Q: The target is bacterial probable N-acetyltransferase 14: MDLLLLADPSEKLIAQYLRRGDCYVAKTEDGDFVGVYVLLPTRPDTAELVNVAVDERHQGNGIGKALVLHAIDTARREGYRTIEAGTGNSSVGQLALYQKCGFRIVGVDLDFFARHYDEPIFENGIRCRDMIRMSQDL

The starting nanobody, numbered sequentially, is: EVQLQESGGGLVQAGGSLRLSCAASGSLHPHALFGWYRQAPGKQREVVAVITSRGGAKYVDSVKGRFTISRDNAKNTVYLQMNSLKPEDTAVYYCNVQFPYKSGNGEWGKGTLVTVSS

Modelled complex:
Amino acid sequence: MDLLLLADPSEKLIAQYLRRGDCYVAKTEDGDFVGVYVLLPTRPDTAELVNVAVDERHQGNGIGKALVLHAIDTARREGYRTIEAGTGNSSVGQLALYQKCGFRIVGVDLDFFARHYDEPIFENGIRCRDMIRMSQDL
Amino acid sequence: EVQLQESGGGLVQAGGSLRLSCAASGSLHPHALFGWYRQAPGKQREVVAVITSRGGAKYVDSVKGRFTISRDNAKNTVYLQMNSLKPEDTAVYYCNVQFPYKSGNGEWGKGTLVTVSS
Repeated sequence: MDLLLLADPSEKLIAQYLRRGDCYVAKTEDGDFVGVYVLLPTRPDTAELVNVAVDERHQGNGIGKALVLHAIDTARREGYRTIEAGTGNSSVGQLALYQKCGFRIVGVDLDFFARHYDEPIFENGIRCRDMIRMSQDL
Repeated sequence: EVQLQESGGGLVQAGGSLRLSCAASGSLHPHALFGWYRQAPGKQREVVAVITSRGGAKYVDSVKGRFTISRDNAKNTVYLQMNSLKPEDTAVYYCNVQFPYKSGNGEWGKGTLVTVSS
């Protein structure tokens, strides 16, 4: 299955990716859910990776990277020219992950989280205020 | 901080039905990802179902055909219709919301107990 990442140690845990609409779910051979991502068309020729979530039982095993790489491959296979992503200014681990997967910083949406949420959000001891916009040509 | 309020749990006989609801308070990005999880006694918490803002839903194999997740985006509310309940479905059911464009597991409700008697 060309959707599996053969050289990645997390490949032992991910046996398949299943699509339902804009949601993609990664599962083990035993049928256990290990992760999910959401990929939305935002403009002609552009897809946006909106959510990436790894099951608590499987965190720390490289599954987040596998999900992002799979989303990139999915967007390429579906004919998009660009994949976009975004992450909060406080989400330093996710920022690193996206860059390791070939994304580049292309802008900042100041106060994105302040506009969308009534209460301050804190992560890593940092107020989450801004969305760092990222993209990759496919 | 977004807060999640579950309701609809209780005691039901095998073969019966329950409908769980989970309302998110506060402003929430329209593409927030909602899900239902459950934790049975002595087991780890597991996913039951997830649903996107556009209605894309996925289920764990053990509940396919019996459970239906749905959402009302205007109310920021997610539902789990649970039909043909089995004693094995007995668990505390948790609502979860994942924030778009942000790391972490989002926010969790406090849970609602579902007990299925034989």

A: All structures and binding changes here are computed predictions, not measurements.

Q: What do the binder changes H31L and G56S do to the strength of the complex? In CDR1, H31 rests on target L40; in CDR2, G56 grazes target R20 and D22.

A: They are predicted to strengthen it greatly, making this variant the reference for further changes. L31 touches target L40 and V50, and S56 hydrogen-bonds to target D22. Either the nonpolar packing or the added hydroxyl could be responsible.

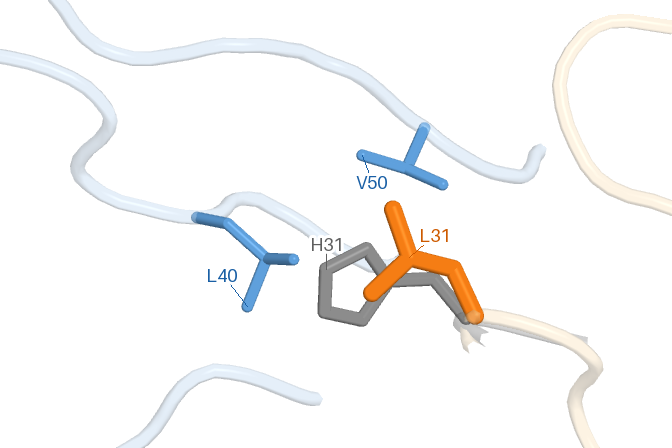
H31L beside target L40 and V50, with the old side chain gray, the new orange and target residues blue. Each close-up shows one of several predicted models, with close polar atoms joined by dashes; the text goes by what most predictions agree on, which may be fewer bonds.

Q: Do G26D and F99Y make the binder stick better? G26 skims target D118, while F99 in CDR3 meets target Y117 and N51.

A: No, predicted binding worsens. Y99 reaches target I121 but loses the backbone bond to N51. D26 gains hydrogen bonds, yet its charge may repel target D118.

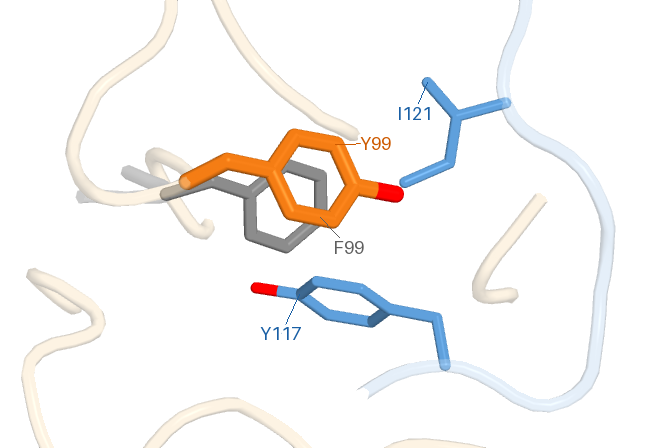
F99Y with target Y117 and I121.

Q: Do L28R and L31A raise, lower or preserve binding? L28 brushes target H116, and L31 covers target L40 and V50.

A: They lower it in the model, and the binder shifts. R28 forms a salt bridge with target D118, but A31 has no stable contact, suggesting alanine is too short.

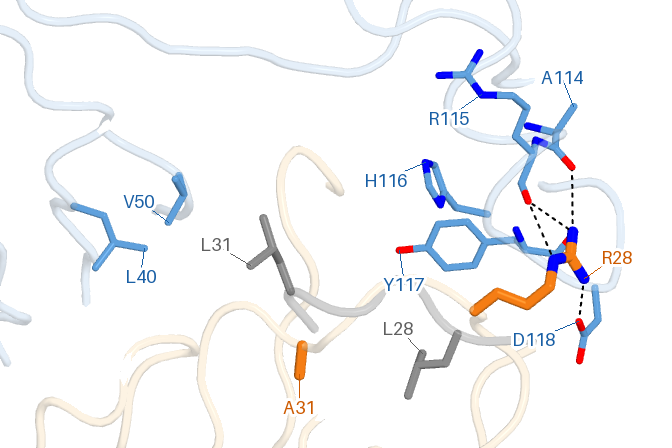
L28R and L31A with target L40, V50 and A114 through D118.

Q: How do K58H, F99L and K102L affect the complex? K58 touches target C23 and V25, F99 lies on target Y117, and K102 meets target F113 and C128 while pairing with E123.

A: Its predicted strength rises sharply, and this becomes the reference. H58 contacts target L18, V25 and F33, L99 keeps Y117, and L102 lies against target F113, I121 and E123. These largely nonpolar surfaces may prefer uncharged partners, even at the cost of a salt bridge, though no single change can be credited.

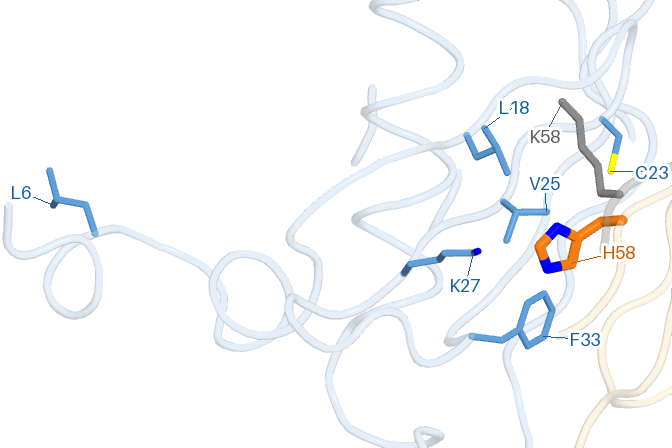
K58H among target L18, C23, V25 and F33.

Q: Do A57Y and P100W improve binding? A57 grazes target R20, and P100 lightly meets target V50, N51, F113 and Y117.

A: No, it is predicted to be much worse. Y57 adds little. W100 presses on target E48 and V50, while binder Y101 loses backbone bonds to target V50 and Q94, so the bulky ring may distort CDR3.

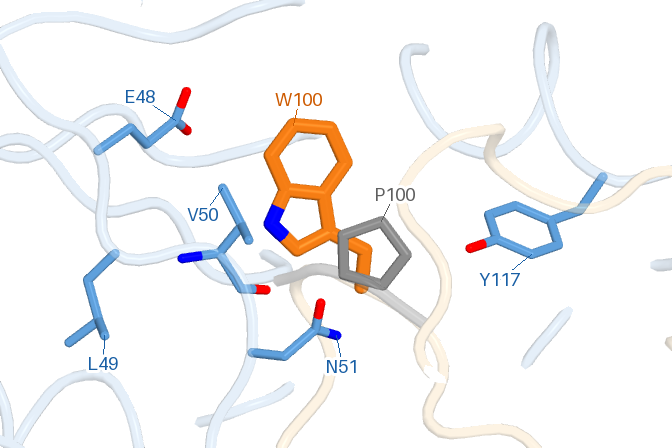
P100W with target E48, V50 and Y117.

Q: Where do S27A, Q98I and N105R leave affinity? S27, Q98 and N105 hydrogen-bond to target D118, N51 and Q59, respectively.

A: Predicted affinity is about preserved, and the reference stays. A27 keeps the backbone bond to D118 and touches target Y117, I98 rests on target A53, and R105 makes little contact. The lost bonds may be minor, or offset by gains.

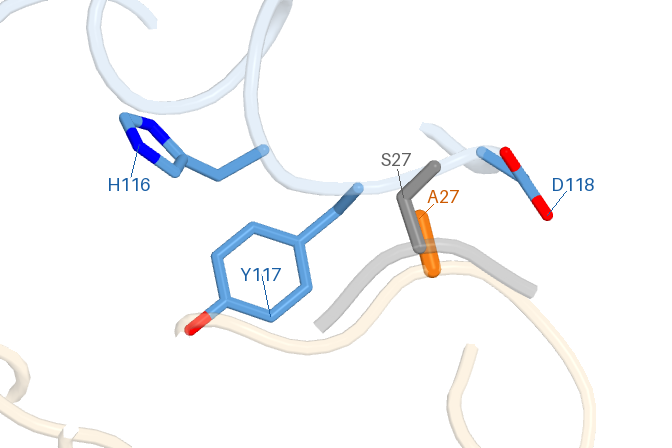
S27A beside target H116, Y117 and D118.

Q: What do S27F, H29R and L33F do to the complex? S27 bonds to target D118, H29 nestles among target F112, H116 and Y117, and L33 touches target N51.

A: They weaken it greatly in the model. F27 finds target Y117 and F33 finds target V36, but the D118 bonds vanish and R29 only skims H116. Leaving that aromatic cluster plausibly contributes.

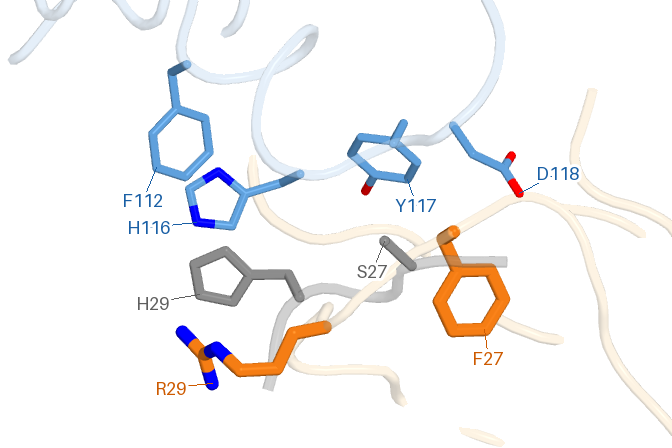
S27F and H29R with target F112, H116, Y117 and D118.

Q: Does the binder hold better with L33Y and L99Q? These leucines contact target N51 and Y117, respectively.

A: No, computed binding is far worse. Y33 adds target V38 and Q99 hydrogen-bonds to Y117, but binder Y101 loses backbone bonds to target V50 and Q94, which may outweigh those gains.

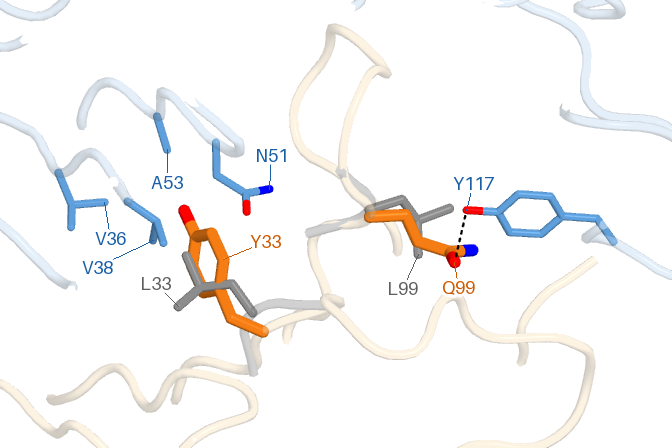
L33Y and L99Q with target V38, N51 and Y117.

Q: Do P100M and Y101H raise, lower or preserve binding? P100 makes only glancing contacts, whereas Y101 sits against target E48, G86, F112 and M131, its backbone bonded to V50, G88 and Q94.

A: They are expected to lower it. M100 remains loosely engaged. H101 keeps most partners but loses F112 and Q94, perhaps because the smaller ring fills the site less well.

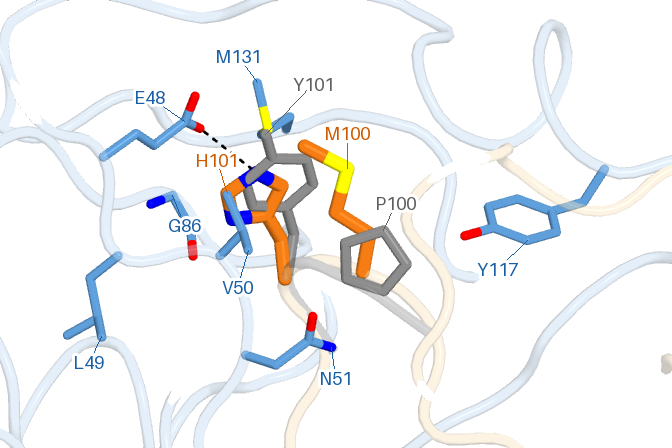
Y101H and P100M with target E48, V50, G86 and M131.

Q: How does the complex fare with S27R and Y101P? S27 bonds to target D118, and Y101 holds the network just described.

A: It is predicted to weaken severely, with the binder docking differently. R27 merely brushes target F122, and P101 target Q94. Proline lacks both an aromatic ring and a backbone NH, which probably undoes that network.

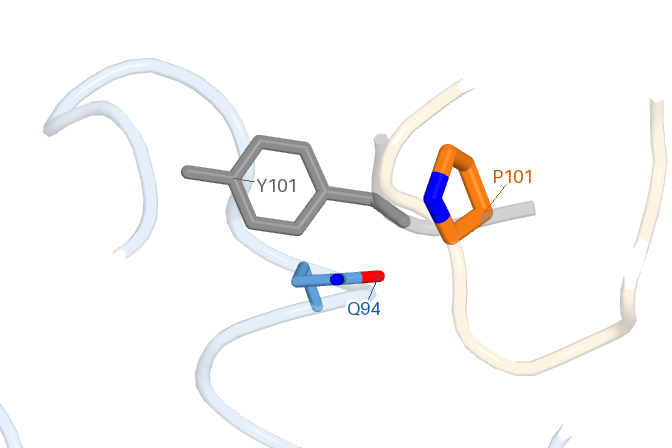
Y101P near target Q94, with the old binder laid onto the variant's pose.

Q: Do V50Y, S103R and N105L tighten binding? Binder V50 grazes target C23, S103 touches target Q94 and bonds to E123, and N105 bonds to target Q59.

A: No, the prediction is far worse. This variant cannot be placed reliably on the target, so its contacts offer no explanation.

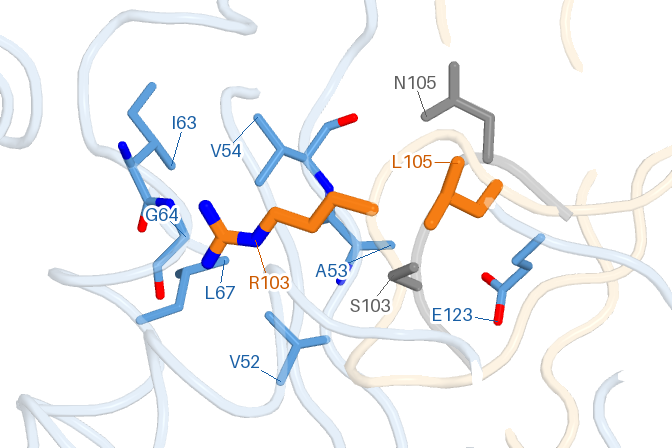
S103R and N105L laid onto the reference pose, near target V52, A53, V54 and E123.

Q: Which way do L99G and L102F move affinity? L99 leans on target Y117, and L102 on target F113, I121 and E123.

A: Predicted affinity falls. F102 retains F113 and I121, but G99 loses Y117, and binder Y101 loses some backbone bonds. Glycine may leave the loop too flexible.

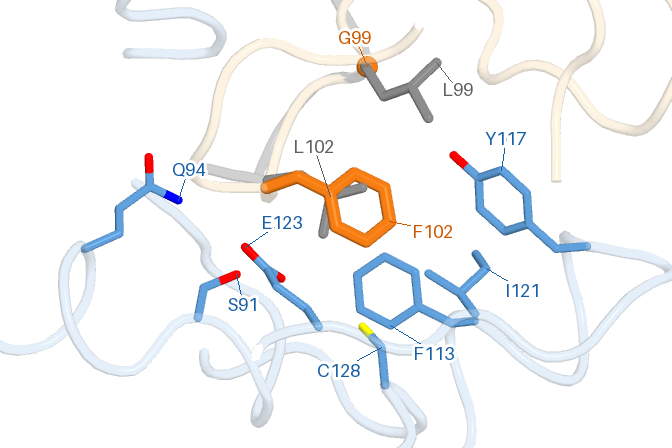
L102F and L99G with target F113, Y117, I121 and C128.

Q: What do H58T, L99S and L102I do to the complex? H58 spans target L18, V25 and F33, and the leucines cover target Y117, F113, I121 and E123.

A: They weaken the modelled complex. T58 keeps only V25, I102 only F113, and S99 scarcely reaches Y117. Thinner packing is the likely cause.

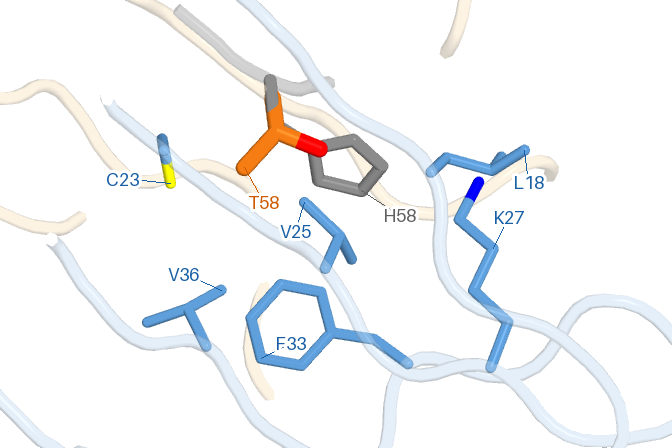
H58T with target L18, V25 and F33.

Q: Do S56G, H58K and L99Q help the binder stick? S56 bonds to target R20 and D22, H58 covers the target patch around V25, and L99 meets target Y117.

A: No, predicted binding is much worse. G56 loses its bonds, K58 lies on target C23, V25 and F33, and Q99 hydrogen-bonds to Y117. The missing hydroxyl and the added polarity on nonpolar surfaces could both matter.

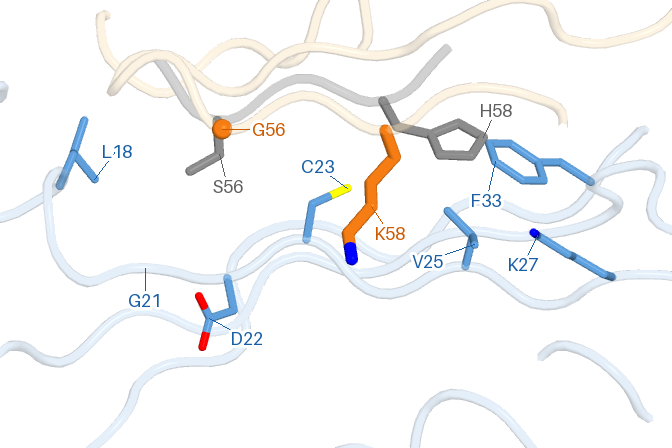
H58K and S56G with target D22, C23, V25 and F33.

Q: Do H29N, L31N and S103G raise, lower or preserve binding? H29 contacts target F112, H116 and Y117, L31 target L40 and V50, and S103 target Q94 and E123.

A: They lower computed binding. Each replacement makes only faint contact, suggesting these residues fill their sites poorly.

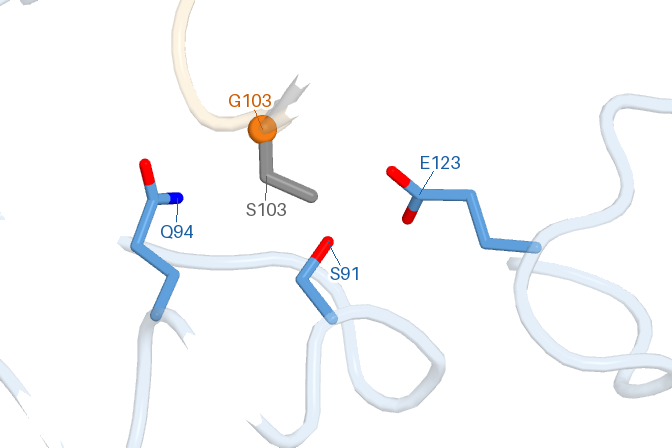
S103G with target S91, Q94 and E123.

Q: What do S53G and Q98N do to the complex? S53 in CDR2 has no lasting target contact; Q98 touches target A53 and bonds through its backbone to target N51.

A: They are predicted to strengthen it, and both are kept. G53 stays off the target and N98 retains only the N51 bond, so direct contacts don't explain the gain. The loops may settle differently, since binder L28 now meets target Y117 and binder T52 meets target V38.

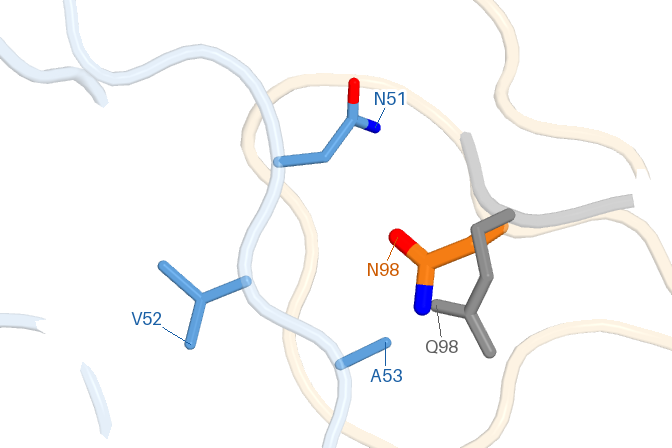
Q98N with target N51, V52 and A53.

Q: Which design is best overall?

A: The one carrying H31L, S53G, G56S, K58H, Q98N, F99L and K102L. Its interface is confidently modelled, and its predicted binding far exceeds the start's: EVQLQESGGGLVQAGGSLRLSCAASGSLHPLALFGWYRQAPGKQREVVAVITGRGSAHYVDSVKGRFTISRDNAKNTVYLQMNSLKPEDTAVYYCNVNLPYLSGNGEWGKGTLVTVSS

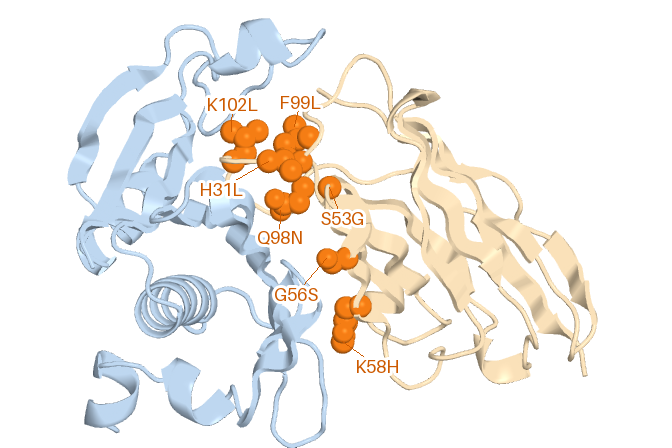
The final complex, with the target pale blue, the binder pale orange and changed side chains as orange spheres.

Q: What does this target want from a binder?

A: The predictions favor a CDR3 built around Y101, its ring against target F112 and M131 and its backbone bonded to target V50 and G88. Around it, they favor N98, P100, leucines at 99 and 102 facing target Y117, F113 and I121, and S103 bonding to target E123.

In CDR1, they favor H29 in the target's aromatic cluster and nonpolar L31 on target L40 and V50. In CDR2, they favor G53, a hydroxyl at 56 for target D22, and histidine at 58 over target V25.

They disfavor variants that replace binder Y101, enlarge 33 or 100, put glycine or a polar residue at 99, or bring an acid near target D118. Because the changes come in groups, each single-position preference remains an inference.